Biochemist: The target is a DUF4031 domain-containing protein from Gammaproteobacteria: MPVYVDNEEIPYRRMKICHMLADTEEELNAMADKIGVARRWHQFPGTVKSHYDICLTKRAHAVRLGAKEIDRHELVALIKSRREAIIQAANAADQCEVGTYPLEEL

The starting nanobody, numbered sequentially rather than by an antibody scheme, is: QVQLQESGGGLVQAGGSLRLSCAASGSISSFYAMGWYRQAPGKQREFVAISYDGSTLYAGSVKGRFTISRDNAKNTVYLQMNSLEPEDTAVYYCNVEGFSRDYWGQGTQVTVSA

Here is the predicted structure of the unmutated complex.
């Protein structure tokens, strides 16, 4: 049940931040709790790009707890994979119903 | 801040083709995808196509008829729309996705007559 951290070093005040993602919202929030990152750092919850902004100290803590280090290419591939899953689910639902689901809601 | 300039919409007969363009300018280094959504009257906005660097995704309803492409040197995304049907009639919106925020164009009208 992987959690991922990217290799960004975005300046914020006197620290650097990167992005933390996971395969599910539940896994993402569980890791944030374990490393002591508050929900206010949760960006775009419930969407394909749901993530936390975390500092490099918290990044190191997440890695010690098993988070996988990824680069920008891998990060974008993860977001693409999530969107593809939503599209496939919408196509399967069309075989059983007339309407479609909004992509942004799923 | 990103600015999006859409063009290429119009009126076309069923079976015809149109090519939409959307040029992005401004602080564009932070986004990772460009794409197209559409909204027909009385309906919710729906996904059409998105281009990542090196790959693309399409809604099932347009796959095989529409092709998204991207010119990274111009920061421009295109939507080639072939075999147009009256059901493709909508306002088409350009979208860029970034980790911090998304940007949307003002939309361009596509009308497909029977």
């Amino acid at each position: 049940m992987p959690v991922y951290v990217d290799n960004e070093e975005i300046p914020y005040r006197r620290m650097k931040i990167c992005h933390m993602l996971a395969d599910t919202e539940e896994e993402l929030n569980a890791m944030a709790d374990k490393i002591g990152v508050a929900r206010r750092w949760h960006q775009f919850p419930g969407t394909v790009k749901s993530h936390y902004d975390i500092c490099l100290t918290k990044r190191a803590h997440a890695v010690r707890l098993g988070a996988k280090e990824i680069d920008r290419h891998e990060l974008v591939a993860l977001i693409k994979s999530r969107r593809e899953a939503i599209i496939q689910a919408a196509n399967a639902a069309d075989q059983c119903e007339v309407g479609t689901y909004p992509l942004e809601e799923l | 801040q990103v600015q999006l300039q859409e063009s290429g919409g119009g009126l076309v007969q069923a079976g015809g083709s149109l090519r939409l363009s959307c040029a992005a300018s401004g602080s564009i280094s932070s986004f990772y995808a460009m794409g197209w959504y559409r909204q027909a009257p009385g309906k919710q906005r729906e996904f059409v196509a998105i281009s990542y660097d090196g790959s693309t995704l399409y809604a099932g309803s347009v796959k095989g008829r529409f092709t998204i492409s991207r010119d990274n040197a111009k920061n421009t995304v295109y939507l080639q729309m072939n075999s147009l049907e009256p059901e493709d009639t909508a306002v088409y919106y350009c979208n860029v996705e970034g980790f911090s925020r998304d940007y949307w164009g003002q939309g361009t009208q596509v009308t497909v007559s029977a």

Structural biologist: All the structures and binding effects here are computed predictions, not measurements.

Biochemist: The first candidate changes the binder's CDR2 with Tyr52→Arg and Tyr58→Phe. What happens?

Structural biologist: Tyr52 rests against the target's Val76 and Lys80 and hydrogen-bonds to its Arg83, while Tyr58 only grazes Ile87. Predicted affinity decreases sharply, and no reliable complex emerges. Arginine beside two positive target residues probably suffers repulsion.

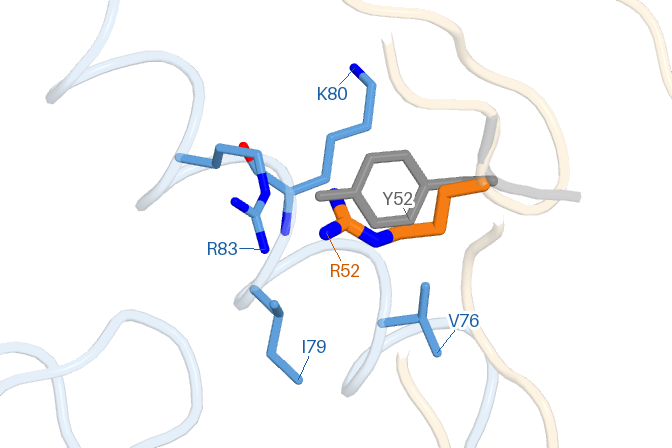
Tyr52→Arg, overlaid on the baseline pose near Val76, Lys80 and Arg83, with the old side chain gray, the new one orange and target residues blue. Each close-up shows one of several predicted models, with close polar atoms joined by dashes; the description keeps to bonds found in a majority of the models.

Biochemist: What about Glu97→Met and Arg101→Asn, in CDR3?

Structural biologist: Glu97 forms a salt bridge with the target's Arg83; Arg101 just brushes its Phe44 and Lys49. The calculation strongly disfavors the pair and leaves the binding position uncertain. Neutral methionine cannot keep the salt bridge, which is the likelier cause.

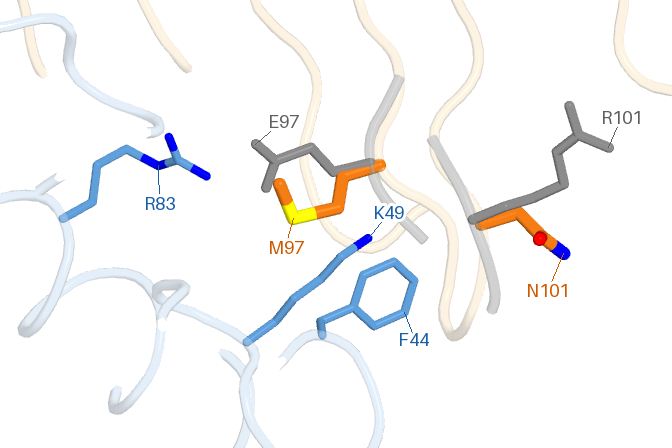
Glu97→Met and Arg101→Asn, overlaid on the baseline pose near Phe44, Lys49 and Arg83.

Biochemist: And Tyr52→Leu with Gly98→Pro?

Structural biologist: Besides Tyr52's contacts, this involves CDR3's Gly98, whose backbone hydrogen-bonds to the target's Lys49. The candidate is predicted to bind far worse, with no dependable placement. Leucine lacks tyrosine's hydroxyl, and proline restricts the backbone, so either could be responsible.

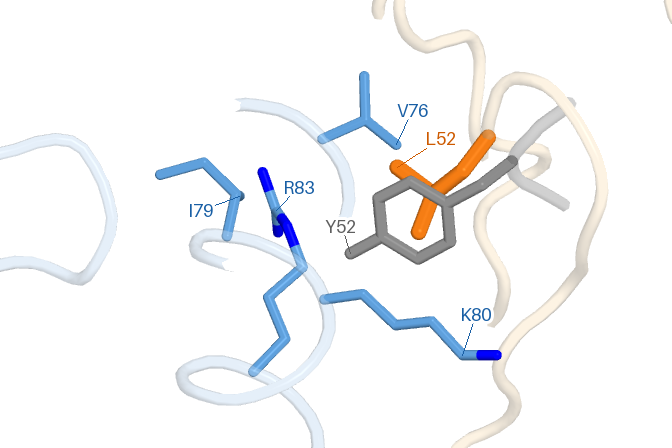
Tyr52→Leu beside the target's Val76, Ile79, Lys80 and Arg83.

Biochemist: How do Tyr58→Leu and Phe99→Asp fare?

Structural biologist: Tyr58 is peripheral, but Phe99 in CDR3 lies against the target's Leu75 and Ile79. The modelled interaction gets much weaker and its geometry is unresolved. Burying a carboxylate against those hydrophobic residues is probably costly.

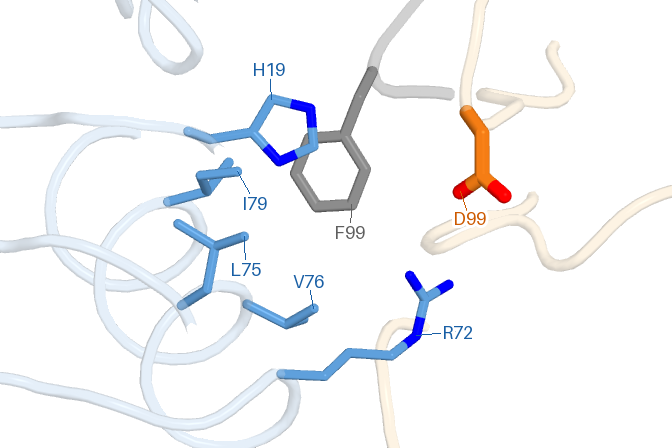
Phe99→Asp, overlaid on the baseline pose near His19, Leu75 and Ile79.

Biochemist: Suppose we take Phe99→Leu with Ser100→Arg.

Structural biologist: Phe99 has that hydrophobic contact, and neighboring Ser100 hardly reaches the target's Phe44. These changes are predicted to strengthen binding, and both enter the baseline. Leu99 keeps Leu75 and trades Ile79 for the target's His19 and His51. Arg100 still only skims Phe44, and framework Phe47 loses the target's Leu103. A smaller, branched side chain may fit better at 99, though the pairing prevents assigning credit.

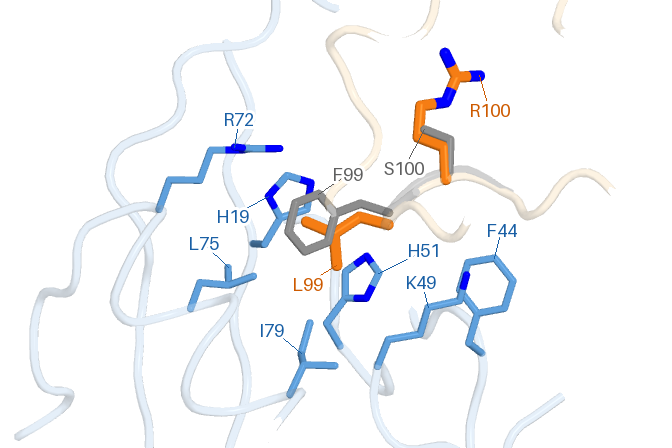
Phe99→Leu and Ser100→Arg among the target's His19, Phe44, His51, Leu75 and Ile79.

Biochemist: From there, what do Ser29→Leu and Leu57→Ala do?

Structural biologist: Ser29 in CDR1 grazes the target's Arg72. Leu57 in CDR2 lies along a target helix, touching Lys80, Arg83, Glu84 and Ile87. Binding is predicted to weaken greatly, without a trustworthy structure. Alanine is probably too short to cover that surface.

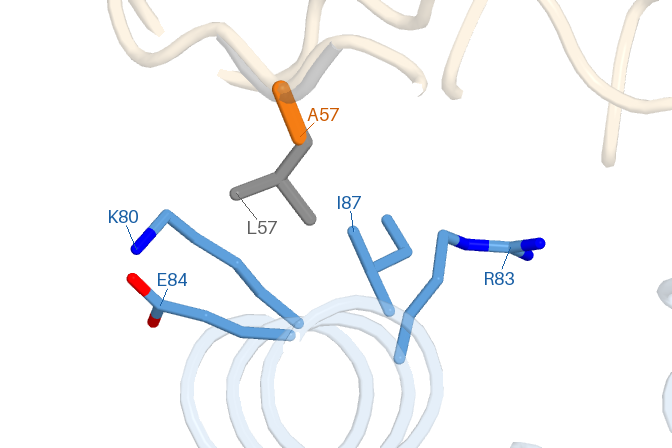
Leu57→Ala, overlaid on the baseline pose near Lys80, Arg83, Glu84 and Ile87.

Biochemist: And Leu57→Met, alongside Tyr32→Lys?

Structural biologist: Leu57 covers that helix, while Tyr32 in CDR1 starts out against the target's Val76 and Ile79. This candidate is heavily disfavored by the calculation, which cannot place it reliably. Lysine brings charge to a hydrophobic patch and may be at fault, so methionine's own effect is unknown.

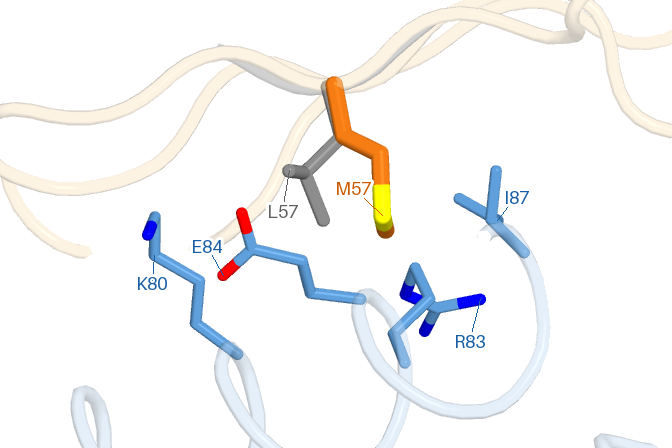
Leu57→Met, overlaid on the baseline pose near Lys80, Arg83, Glu84 and Ile87.

Biochemist: What if Tyr52→Leu comes with Ser55→Thr?

Structural biologist: Both CDR2 residues touch the target's Lys80, with Tyr52 also reaching Val76 and Arg83. Predicted affinity decreases. Leu52 retains only Lys80, to which Thr55 adds a hydrogen bond. The binder's Asp53, Gly60 and Arg100 gain contacts with the target's Val76, Asn91 and Ile10, respectively, but these apparently cannot make up for the tyrosine.

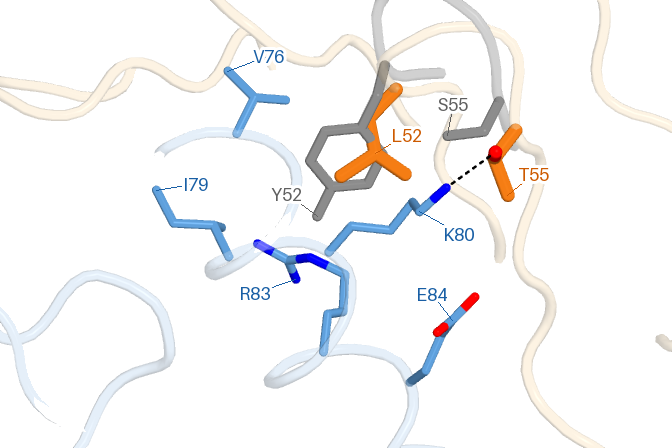
Tyr52→Leu and Ser55→Thr beside the target's Val76, Lys80 and Arg83.

Biochemist: How about Ser55→Ala and Leu99→Tyr?

Structural biologist: Ser55 leans on the target's Lys80, and Leu99 nestles among its His19, His51 and Leu75. The pair is predicted to bind much worse, with no credible arrangement. Phenylalanine is tolerated at 99, so tyrosine's added hydroxyl may be the problem, although Ser55's lost hydroxyl could matter too.

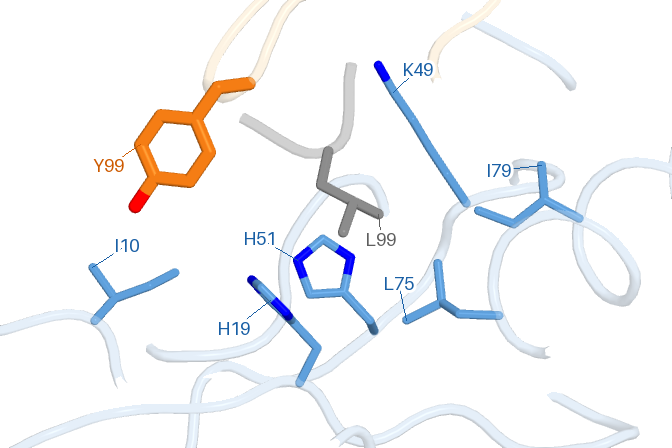
Leu99→Tyr, overlaid on the baseline pose near His19, His51 and Leu75.

Biochemist: And Leu99→Gln alone?

Structural biologist: Leucine's contacts with the two histidines and Leu75 are again at stake. The modelled interaction gets far weaker, and no convincing complex forms. Glutamine is similar in size but polar, suggesting that this site needs a nonpolar occupant.

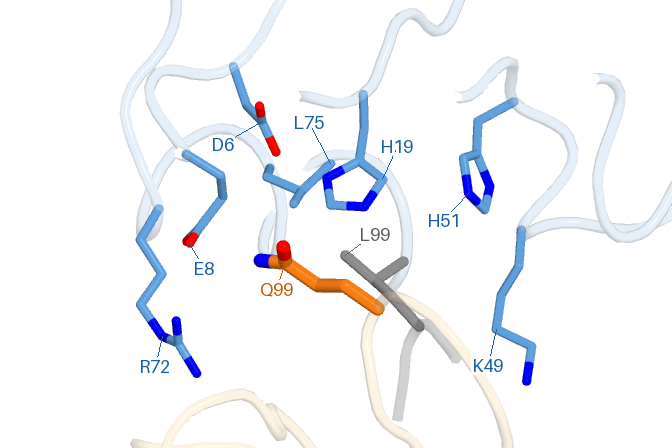
Leu99→Gln near the target's His19, His51 and Leu75.

Biochemist: What does the same substitution do in CDR2, as Leu57→Gln?

Structural biologist: Leu57 touches the target's Lys80, Arg83, Glu84 and Ile87. The change is favored by the calculation and joins the baseline. Gln57 still lies against Lys80, Arg83 and Ile87, and adds hydrogen bonds to Glu84 and the Lys80 backbone, while the binder's Ser55 eases away from Lys80. Here the amide finds polar partners, which probably explains the gain.

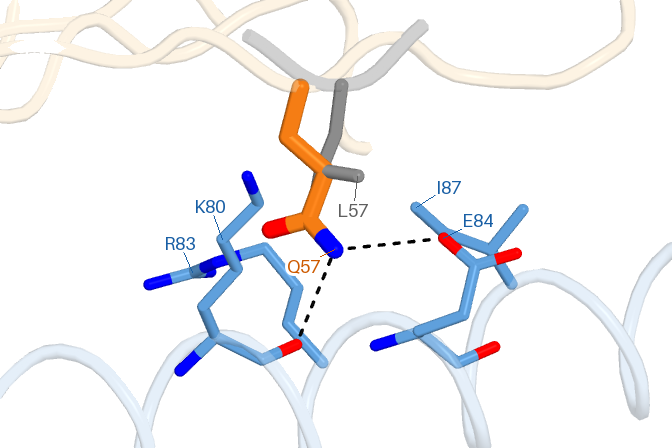
Leu57→Gln beside the target's Lys80, Arg83, Glu84 and Ile87.

Biochemist: With that in place, what about Tyr32→Ser and Asp102→Lys?

Structural biologist: Tyr32 now rests on the target's Ile79, and Asp102 in CDR3 makes a salt bridge with its Lys49. Predicted affinity decreases steeply, leaving the orientation undetermined. Serine gives up hydrophobic bulk and lysine turns attraction into repulsion; both plausibly hurt.

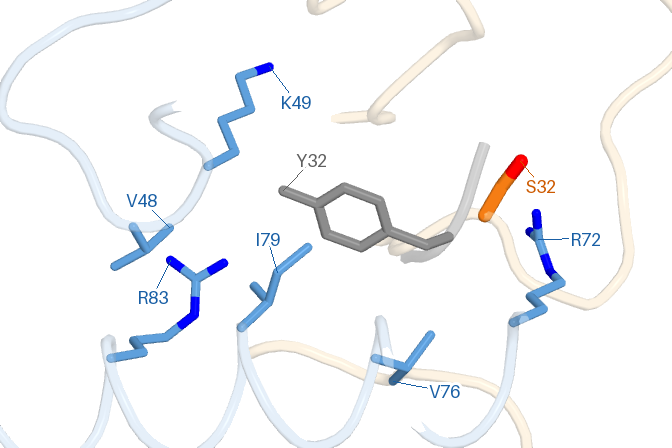
Tyr32→Ser, overlaid on the baseline pose near Val76 and Ile79.

Biochemist: And Glu97→Trp by itself?

Structural biologist: Glu97 pairs with the target's Arg83. Replacing it is predicted to weaken binding severely, and the complex is poorly defined. Tryptophan may crowd the site, but like methionine it also removes the charge, suggesting that the salt bridge matters.

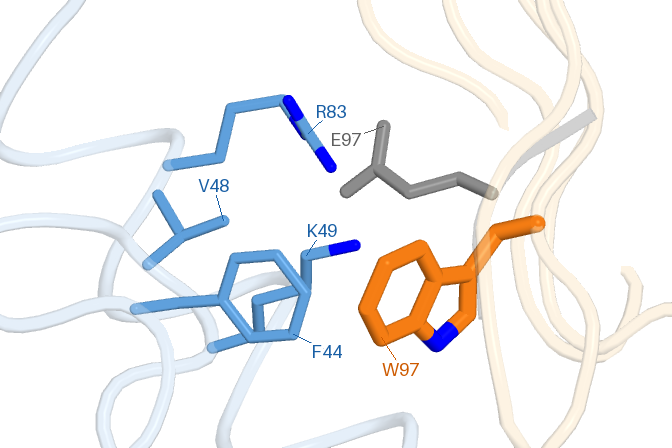
Glu97→Trp, overlaid on the baseline pose near Lys49 and Arg83.

Biochemist: What comes of Ile50→Leu?

Structural biologist: Ile50 in CDR2 sits against the target's Arg83. The variant is predicted to bind far worse, with no reliable placement. The contacts don't explain so large an effect from an isomer, though the position of the branch may matter.

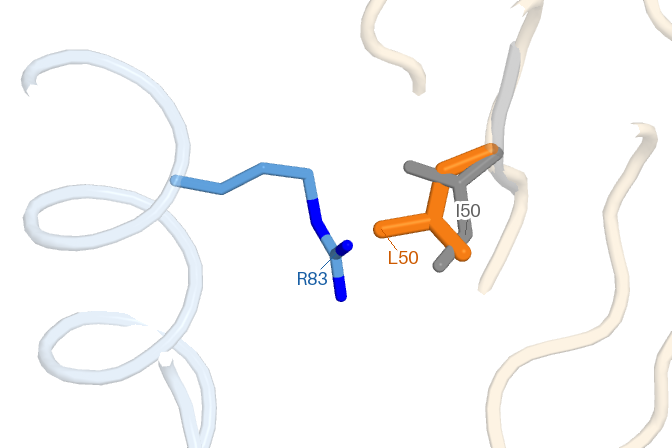
Ile50→Leu, overlaid on the baseline pose near Arg83.

Biochemist: How do Ser55→Gln and Asp102→Glu compare with the baseline?

Structural biologist: Ser55 only brushes the target's Lys80, while Asp102 pairs with Lys49. The calculation strongly disfavors them and settles on no clear complex. The negative charge survives, so the cause is unclear; either longer side chain might fit poorly.

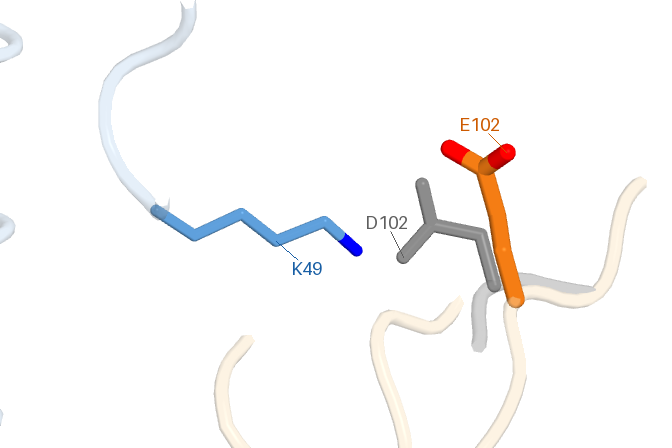
Asp102→Glu, overlaid on the baseline pose near Lys49.

Biochemist: And Ser30→Arg with Ser55→Leu?

Structural biologist: Ser30 in CDR1 lightly touches the target's Arg72, as Ser55 does Lys80. The modelled interaction gets much weaker, with no dependable structure. The new arginine might repel Arg72, or leucine might crowd Lys80.

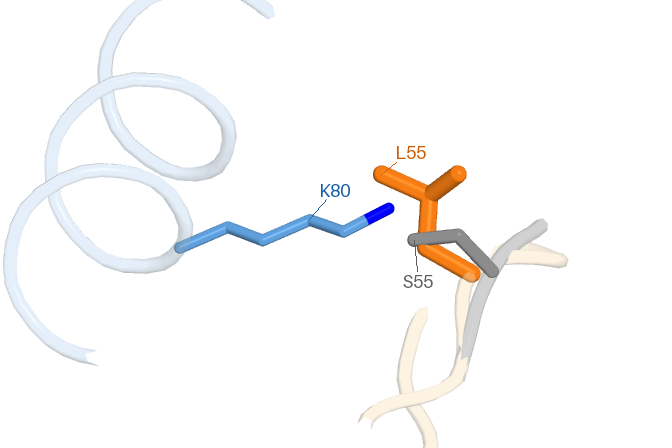
Ser55→Leu, overlaid on the baseline pose near Lys80.

Biochemist: What about Tyr52→Ile and Ser55→Ile together?

Structural biologist: Tyr52 holds the target's Val76, Lys80 and Arg83, with Ser55 at the edge of Lys80. Predicted affinity decreases greatly, and the binder shifts. Both isoleucines reach Glu84 and Ile87, Ile52 still touches Lys80 and Arg83, and the binder's Asp53 forms a salt bridge with Lys80. However, Phe31 loses its backbone hydrogen bond to the target's Arg72, and Phe47 leaves Arg83 and Ile87. The new contacts seem to cost a better overall fit.

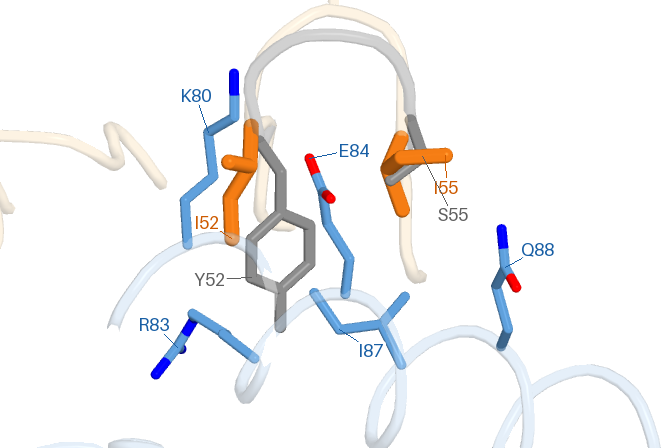
Tyr52→Ile and Ser55→Ile near Lys80, Arg83, Glu84 and Ile87, with the old binder overlaid on the new pose.

Biochemist: And Tyr52→Glu with Arg100→His?

Structural biologist: Tyr52 has those same partners, and Arg100 now rests on the target's Ile10. This candidate is predicted to bind much worse, again in a shifted position. Glu52 makes a salt bridge with Arg83, and His100 hydrogen-bonds to the target's His19. But Phe31 and Gln57 lose their hydrogen bonds to Arg72 and the Lys80 backbone, and Phe47 leaves Arg83. Complementary charge apparently cannot replace tyrosine's shape, although His100 may share the blame.

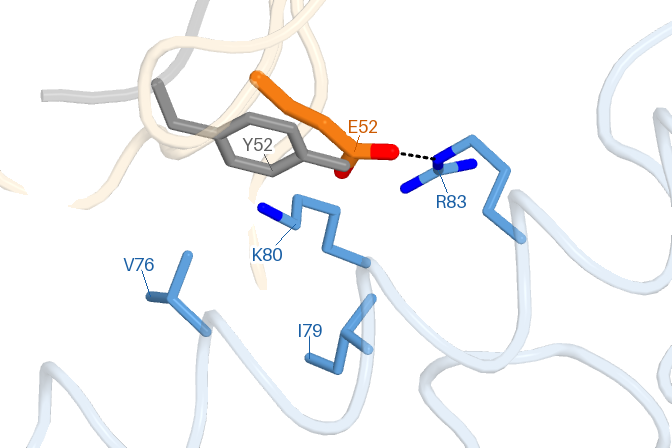
Tyr52→Glu beside the target's Val76, Ile79, Lys80 and Arg83.

Biochemist: What do Tyr32→Phe and Leu99→Ile do?

Structural biologist: Tyr32 touches the target's Ile79, and Leu99 its His19, His51 and Leu75. The changes are predicted to strengthen binding, and both are kept. Phe32 covers Val76 as well as Ile79, while Ile99 retains leucine's partners. The binder's Arg100 gains packing and a hydrogen bond with His19, and Glu97 now lies against Lys49. Subtle reshaping of nonpolar side chains may seat the loops better, but neither change is isolated.

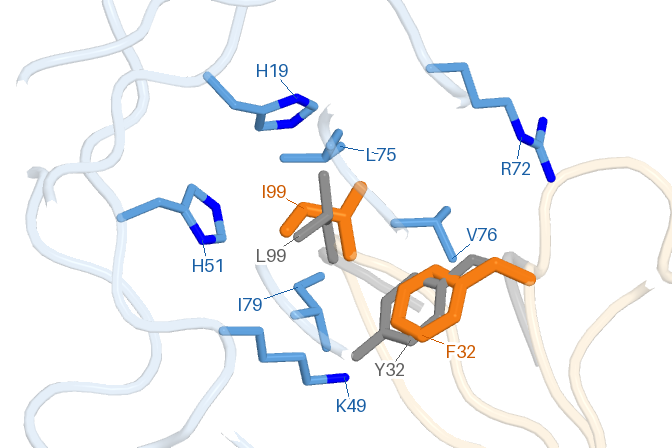
Tyr32→Phe and Leu99→Ile among the target's His19, His51, Leu75, Val76 and Ile79.

Biochemist: Which design comes out best overall?

Structural biologist: That one, carrying Tyr32→Phe, Leu57→Gln, Phe99→Ile and Ser100→Arg relative to the start. It is predicted to bind far better than the original, with a confidently modelled interface: QVQLQESGGGLVQAGGSLRLSCAASGSISSFFAMGWYRQAPGKQREFVAISYDGSTQYAGSVKGRFTISRDNAKNTVYLQMNSLEPEDTAVYYCNVEGIRRDYWGQGTQVTVSA

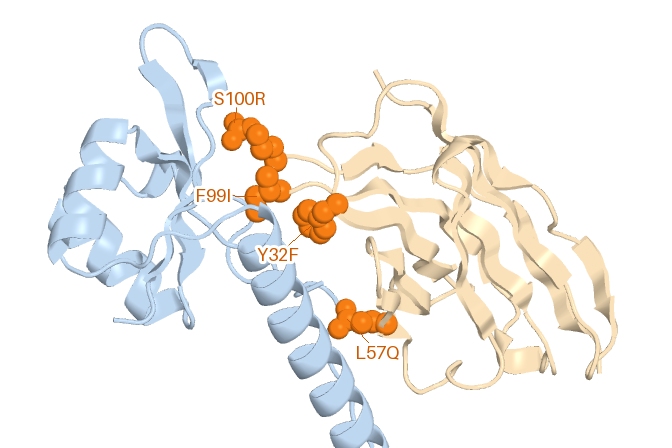
The whole final complex, with the target pale blue, the binder pale orange and side chains differing from the start as orange spheres.

Biochemist: So what does this target want from a binder?

Structural biologist: Along the target's helix, the predictions favor phenylalanine at binder position 32 over Val76 and Ile79, tyrosine at 52 spanning Val76, Lys80 and Arg83, and glutamine at 57 hydrogen-bonding to Lys80 and Glu84. The binder's Phe47 and Ile50 lie against Arg83, its Ser55 hydrogen-bonds to Lys80, and its Phe31 backbone holds Arg72.

In CDR3, they favor a branched, nonpolar residue at 99 against the target's His19, His51 and Leu75. Glu97 pairs with the target's Lys49 and Arg83, while Asp102 and the Gly98 backbone also engage Lys49. Arg100 reaches the target's Ile10 and His19 and forms a salt bridge with the target's Asp53.

The clearest things to avoid, from single changes, are a polar residue at 99, a bulky neutral one at 97, and even leucine at 50. Paired changes also argue, less conclusively, against replacing Tyr52, Ser55 or Asp102, putting proline at 98, or placing a small or charged residue at 32.